Student: How does a small helical protein grip a surface of strands and loops, where exposed backbone and greasy patches lie among charges of both signs? That is the problem posed by this site on the putative ribosomal N-acetyltransferase YdaF from Pseudovibrio.

The target sequence is: MFPQLTTDRLVLREVQHGDLTSLCKHINNYKIAKMLSHVPFPYTREDGEWWVSHSIESPLSTQTAWVLDHLGEFLGVVSVLDTLGEEPFLGYWVAEPHWNQGFASEAVAEAIRYCFEQLQLKRLYSSALSENEASLRVLRKSGFKDYGIGTASPRARQGEELETTKLHLTKQEWEAEFLDIHLPNQ

The starting binder, 70 residues long, is: MTEIEFLKEAITSVGKALLALKILRRFLRENPSEENEELLKKVEEAIKIHKEIDRELFKMYPAEVDKEEQ

In silico complex, binder last:
Amino acid sequence: MFPQLTTDRLVLREVQHGDLTSLCKHINNYKIAKMLSHVPFPYTREDGEWWVSHSIESPLSTQTAWVLDHLGEFLGVVSVLDTLGEEPFLGYWVAEPHWNQGFASEAVAEAIRYCFEQLQLKRLYSSALSENEASLRVLRKSGFKDYGIGTASPRARQGEELETTKLHLTKQEWEAEFLDIHLPNQ
Amino acid sequence: MTEIEFLKEAITSVGKALLALKILRRFLRENPSEENEELLKKVEEAIKIHKEIDRELFKMYPAEVDKEEQ
């Protein structure tokens, strides 16, 4: 059963075929696509059909993708990849009209909580282009710590090789910083 | 010291080297010549080796070493 999650403002729900139009509308945006490794630009309906079907059909351990749903509106995606592997990886994007309203941080925090409490993962990983200050701020605010530098060649940037910042977060670090906030009395 | 600080510095240094090598690889692929093809072979091997080192440094990074073994 898909692990639907709820935050103060969001339902983090399973991807549906009905999301296709909203997905394509929002991710067909160079400001977003240029920051994501695997998103082409321009983003076609065929690209969206593939991704929607892939998300629905994938084993959850390969990809768990949540739509950020605010009062029925599609706001973006948060996902965790490879949760049975050595490098469980969290990624996300938020539609441009909804930036700077705390939705990314809210969604990322809940996905992290699910990974550590329900899945009992020991560590989570993430990365962002080093130039993507907004994404790095969200990840660092959520508890991720820098541990190195990597590279990416985003599909939207036509072979440009770019620096990434590598981040990780252990369950122990997360529990020390965030658990009491979410469980004030037990 | 700070084995953790050393590992972070090593991971960062290897990552920066990979970036430089990948930029050079792109240039050589876009500007073929007999000399550039020979250099490209060396750059491809260097990239492979640096990726292997990066993965090994990743495994050494001890955020929860005790819990990983238990």
């Amino acid at each position: 059963m898909f692990p639907q999650l709820t935050t103060d403002r969001l339902v983090l729900r399973e991807v549906q075929h009905g999301d296709l139009t909203s997905l394509c509308k929002h991710i067909n945006n160079y400001k977003i696509a240029k920051m994501l490794s695997h998103v082409p630009f321009p983003y076609t309906r065929e690209d969206g059909e593939w991704w929607v079907s892939h998300s629905i059909e994938s084993p959850l351990s390969t990809q768990t993708a949540w739509v950020l749903d605010h009062l029925g509106e599609f706001l973006g995606v948060v996902s965790v990849l490879d949760t049975l592997g050595e490098e469980p990886f969290l990624g996300y994007w938020v539609a441009e009209p909804h930036w700077n309203q705390g939705f990314a941080s809210e969604a990322v925090a809940e996905a992290i909580r699910y990974c550590f409490e329900q899945l009992q993962l020991k560590r989570l990983y993430s990365s962002a282009l080093s130039e993507n200050e907004a994404s790095l701020r969200v990840l660092r605010k959520s508890g991720f710590k820098d541990y190195g530098i990597g590279t990416a060649s985003p599909r939207a940037r036509q072979g440009e090789e770019l620096e990434t910042t590598k981040l990780h977060l252990t369950k122990q670090e997360w529990e020390a910083e965030f658990l009491d906030i979410h469980l004030p009395n037990q | 010291m700070t084995e953790i600080e050393f590992l972070k510095e090593a991971i960062t240094s290897v990552g920066k080297a990979l970036l430089a090598l990948k930029i050079l690889r792109r240039f050589l692929r876009e500007n073929p010549s007999e000399e550039n093809e020979e250099l490209l072979k060396k750059v491809e091997e260097a990239i492979k080796i640096h990726k292997e080192i990066d993965r090994e440094l990743f495994k050494m990074y001890p955020a929860e070493v005790d819990k990983e073994e238990q």

Tutor: It has to cover the greasy parts while giving nearby polar groups suitable partners. All the structures and effects here come from computed predictions and are not measured. Each mutant is compared with the template, meaning the best design so far.

Student: Does T12A cost us any predicted binding to the target?

Tutor: Yes, binding is predicted to drop. Thr12, in the binder's first helix, rests against the target's Ile149. With alanine, the binder has no reliable placement. The smaller side chain probably covers too little of that isoleucine.

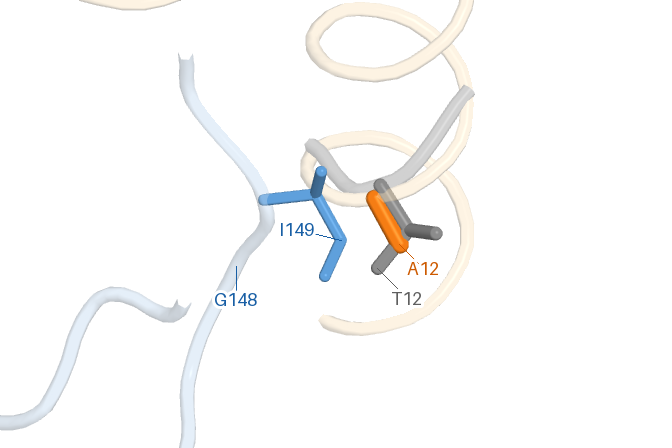
T12A near target Gly148 and Ile149, with the old side chain gray, the new one orange and target residues blue. In every panel, a dashed line is a polar contact in that particular model; the description keeps to bonds found in a majority of the models.

Student: With G15Y, is modelled binding tightened or loosened?

Tutor: Loosened, by the look of it. Binder Gly15, a turn further along, only grazes the target's Ile149 and Thr151, and the tyrosine mutant finds no convincing position. The helix may lie too close to the strand here to admit a ring.

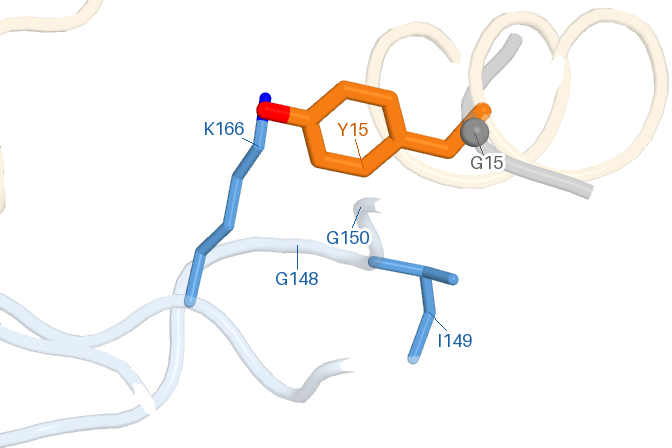
G15Y overlaid on the template's pose, near target Gly148, Ile149, Gly150 and Lys166.

Student: Is the F58E mutant worth pursuing for binding?

Tutor: Yes, it is predicted to bind better. Phe58, in the binder's second helix, lies against the target's Glu87, Tyr125 and Tyr147. Glutamate keeps the Tyr147 contact, adds a hydrogen bond to it and forms a salt bridge with target Lys166. Those polar partners seem to outweigh both the lost ring and the like charge of Glu87 nearby. This becomes the template.

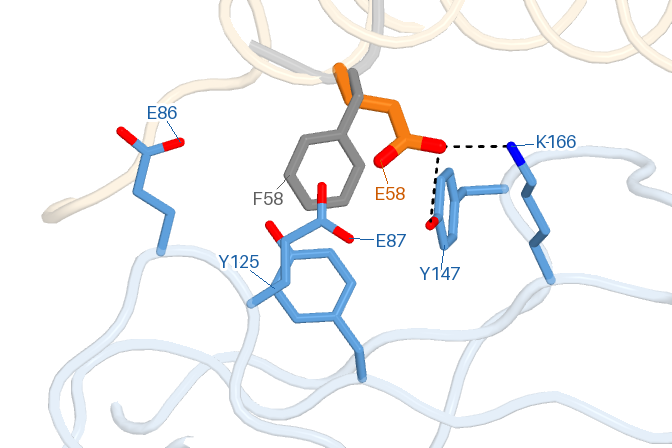
F58E with target Glu87, Tyr125, Tyr147 and Lys166.

Student: Suppose I claim that R26Q binds better than the template. Agree or disagree?

Tutor: Disagree; it is predicted to bind far worse. Arg26, in the binder's first helix, hydrogen-bonds to the backbone of Gln158 and Gly159 in a target loop. With glutamine, the docking becomes uncertain. Glutamine can donate hydrogen bonds too, but it may lack the necessary reach or charge.

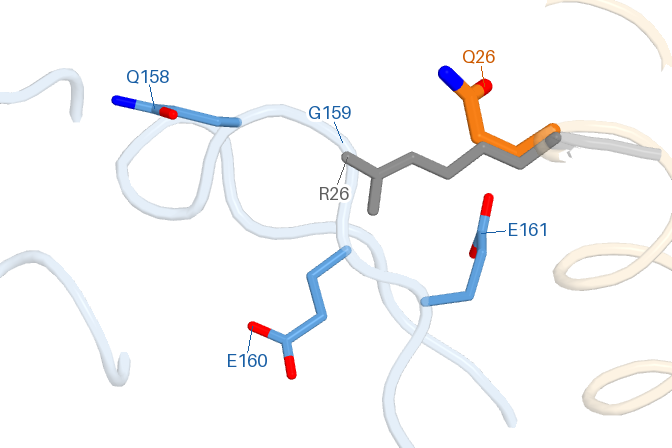
R26Q overlaid on the template's pose, beside target residues Gln158 to Glu161.

Student: Is L18A harmful or helpful to the complex?

Tutor: Very harmful, in the prediction. Binder Leu18, also in the first helix, merely brushes target Thr151, yet the alanine mutant has no dependable fit. So light a contact doesn't explain the loss. Perhaps leucine supports the binder's own fold.

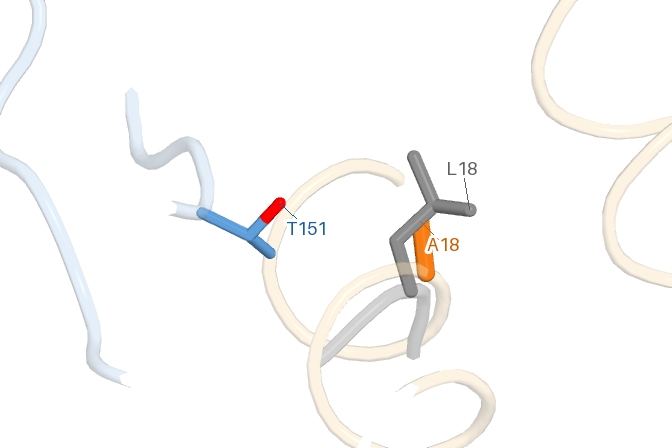
L18A overlaid on the template's pose, near target Thr151.

Student: Any binding penalty from I4V?

Tutor: None is predicted, and no bonus either. Position 4, near the start of the binder's first helix, makes no lasting target contact with either side chain, so trimming one carbon plausibly matters little. The template keeps Ile4.

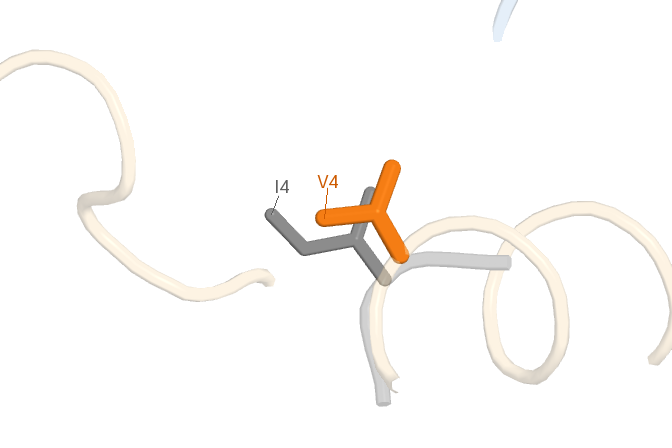
I4V, with no target residue close enough to draw.

Student: Does R26E cost us anything?

Tutor: Yes, a great deal of predicted binding. The modelled complex becomes unreliable once Arg26 is gone. Glutamate cannot donate its hydrogen bonds to the target backbone, and it would bring negative charge toward the target's Glu160 and Glu161. Since neutral glutamine also fares badly, repulsion is unlikely to be the whole story. The position seems to need a long, positive donor.

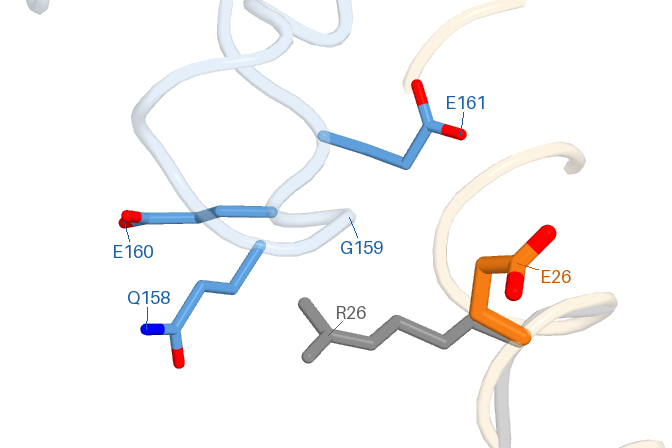
R26E overlaid on the template's pose, beside target residues Gln158 to Glu161.

Student: Does K22N tighten or loosen binding?

Tutor: The prediction is much looser. Binder Lys22, a turn before Arg26, hydrogen-bonds to target Thr151 and lies along both that residue and Glu161. The asparagine mutant has no trustworthy placement. Its short, neutral side chain probably cannot span that surface or complement the glutamate's charge.

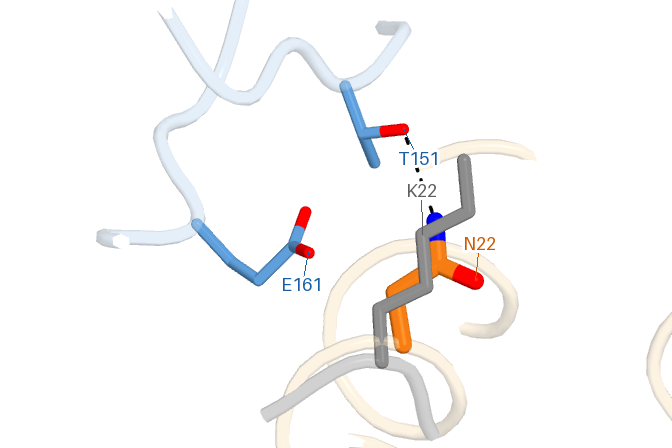
K22N with target Thr151 and Glu161.

Student: Is T12L worth pursuing?

Tutor: No, it is expected to bind far worse. Leucine might seem a natural partner for target Ile149, but it replaces Thr12's contact with no clear docking at all. With alanine also unfavorable, I infer that threonine's particular size, branching or hydroxyl suits this spot.

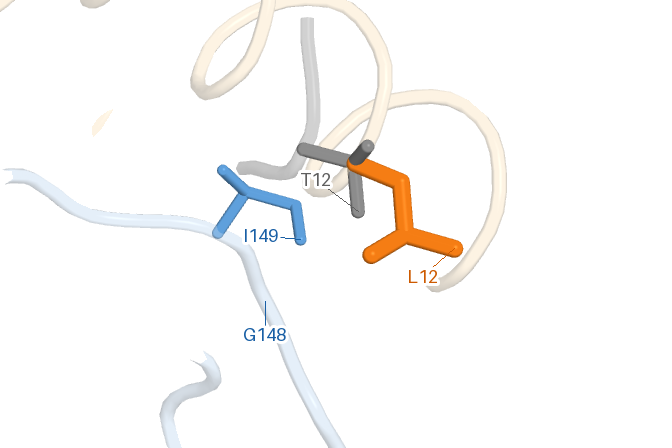
T12L near target Gly148 and Ile149.

Student: I claim that L18F improves on the template. Do you agree?

Tutor: I disagree; predicted binding is far worse. Leu18's faint contact with target Thr151 again gives way to an uncertain complex. Both shrinking and enlarging this residue hurt, which suggests a snug fit, possibly within the binder itself. The target contacts alone can't settle that.

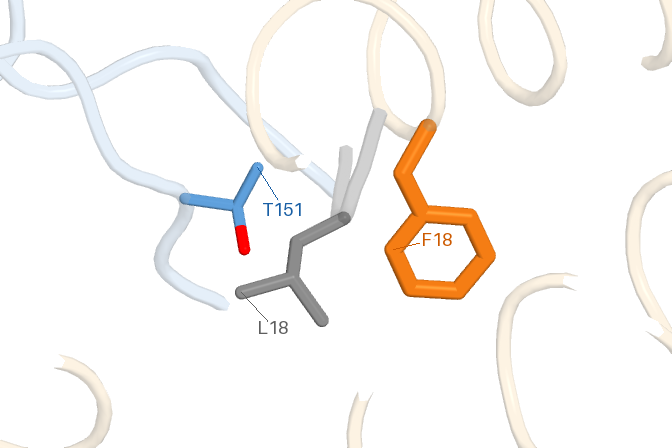
L18F near target Thr151.

Student: Does Y61F harm or help the complex?

Tutor: It is predicted to help. At position 61, in the binder's second helix, either ring sits against the target's Tyr147 and His168. Elsewhere, binder Ile23 gains a contact with target Glu161, while binder Lys8 loses one with target Asp146. The ring appears to be the useful part, and removing the hydroxyl may avoid burying an unpartnered polar group. Phe61 joins Glu58 in the template.

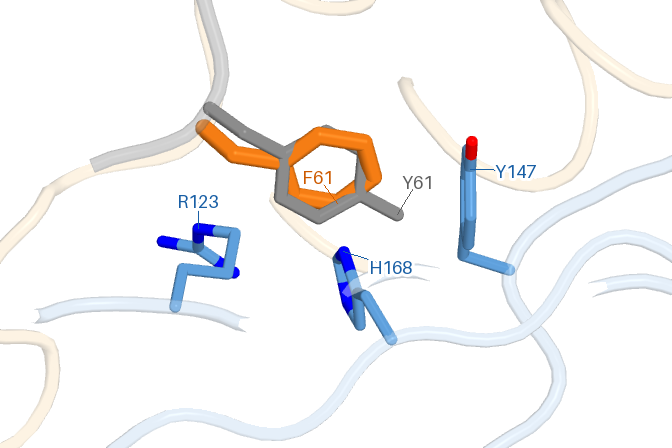
Y61F with target Arg123, Tyr147 and His168.

Student: Is there a binding penalty for E34G?

Tutor: No penalty is predicted, nor any gain. Binder position 34, in the second helix, has no steady contact with the target before or after. The contact between binder Ile23 and target Glu161 disappears, apparently at little cost. The template keeps Glu34.

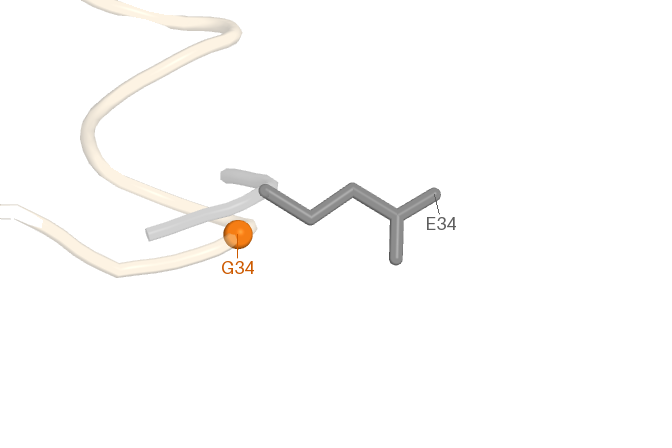
E34G, with no target residue close enough to draw.

Student: Do we give up any binding with E56A?

Tutor: Yes, the predicted loss is large. Glu56, in the binder's second helix, has no steady target partner, yet the alanine mutant cannot be placed with confidence. The interface contacts don't explain this one.

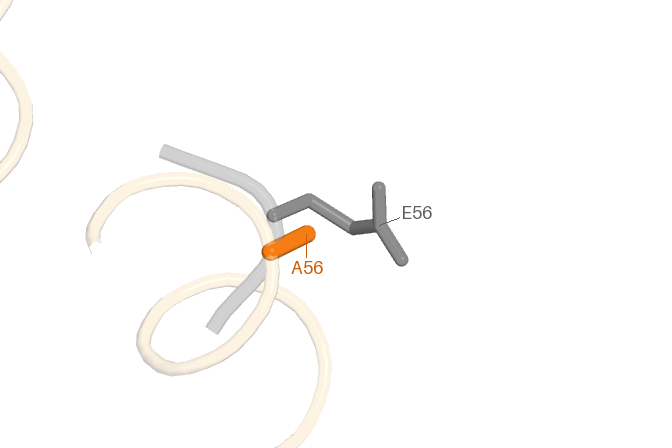
E56A, with no target residue close enough to draw.

Student: With L19R, is the grip tighter or looser?

Tutor: Much looser, according to the prediction. Leu19, in the binder's first helix, nestles among the target's Thr151, Glu161, Leu162 and Glu163. Those glutamates might look inviting for arginine, but the mutant has no credible docked position. Leucine probably fits against the nonpolar portions of these residues, where a long, charged side chain would be hard to bury.

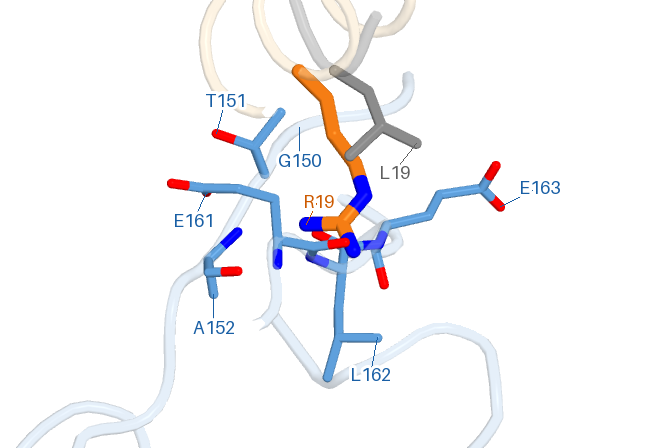
L19R overlaid on the template's pose, near target Thr151, Glu161, Leu162 and Glu163.

Student: Is the E64Q mutant worth taking further?

Tutor: No, it is predicted to bind far worse. Glu64, late in the binder's second helix, makes only glancing contact with target Gln172, and glutamine leaves the binding arrangement in doubt. The two are similar in size, so charge may matter, but that contact doesn't show why.

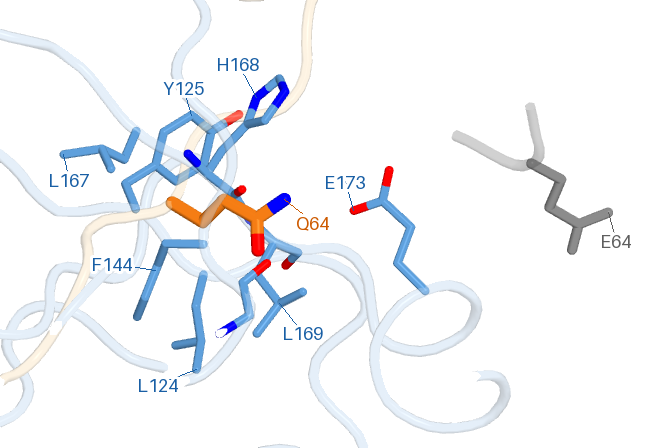
E64Q overlaid on the template's pose, near target Tyr125, His168, Leu169 and Glu173.

Student: My claim is that P62V is a better binder than the template. Agree or disagree?

Tutor: Agree, it is predicted to bind far better. The backbone of Pro62, in the binder's second helix, hydrogen-bonds to target Arg123, whereas valine only skims Arg123 and Tyr125. The gains lie elsewhere. Binder Lys8 hydrogen-bonds to the backbone of target Asp146, binder Lys16 meets target Ile149, and binder Asp66 forms a salt bridge with target Lys122, though binder Ile23 loses touch with target Glu161. Proline disrupts a helix's hydrogen bonding, so replacing it may let the end of this helix settle into a better position. Val62 is carried forward.

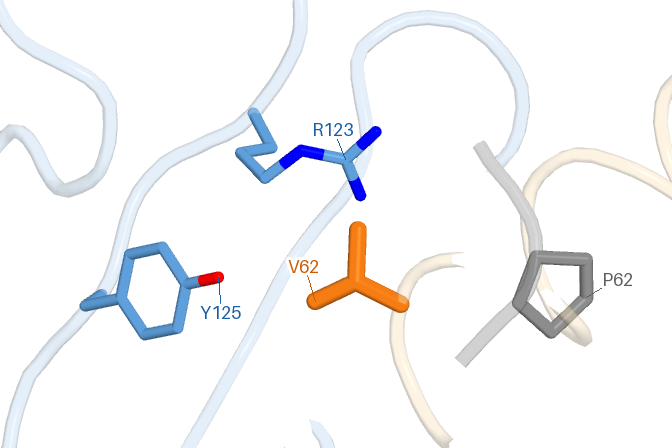
P62V near target Arg123 and Tyr125, with the old binder overlaid on the new pose.

Student: Which design comes out best overall?

Tutor: The one combining F58E, Y61F and P62V. It is predicted to bind far better than the starting design, with a confidently modelled interface.

Its sequence is: MTEIEFLKEAITSVGKALLALKILRRFLRENPSEENEELLKKVEEAIKIHKEIDRELEKMFVAEVDKEEQ

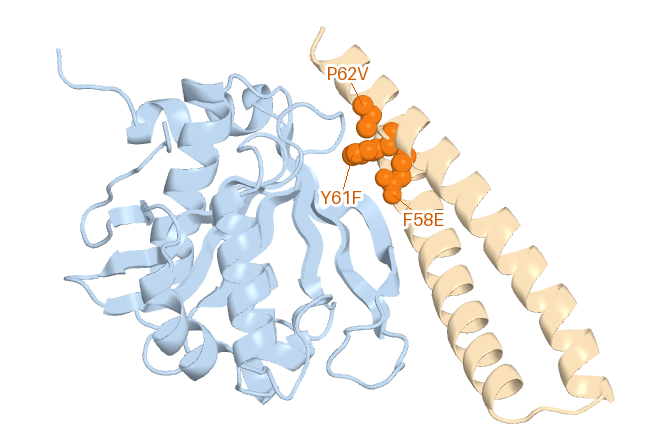
The final complex, with the target pale blue, the binder pale orange and side chains that differ from the start as orange spheres.

Student: So what does this target want from a binder?

Tutor: On the binder's first helix, the predictions favor a close fit along the target strand from Tyr147 to Thr151. Binder Lys8, Ile11 and Lys16 lie there, though no mutant tests them. Position 12 prefers threonine to alanine or leucine, 15 prefers glycine to a bulky ring, and 18 and 19 do best as leucine. The long, positive Lys22 and Arg26 supply hydrogen bonds to the target's Thr151 and loop backbone.

On the second helix, they favor the acidic Asp54 and Glu58 facing target Lys166, phenylalanine at 61 against target Tyr147 and His168, and valine over proline at 62. In the final model, binder Asp66 pairs with the target's Lys122 and Arg123, and binder Glu69 hydrogen-bonds to target Thr170.

They argue against shortening Lys22 or Arg26, putting arginine at 19, or resizing positions 12, 15 and 18. They also favor keeping binder Glu56 and Glu64, a reminder that a residue with little target contact is not always free to change.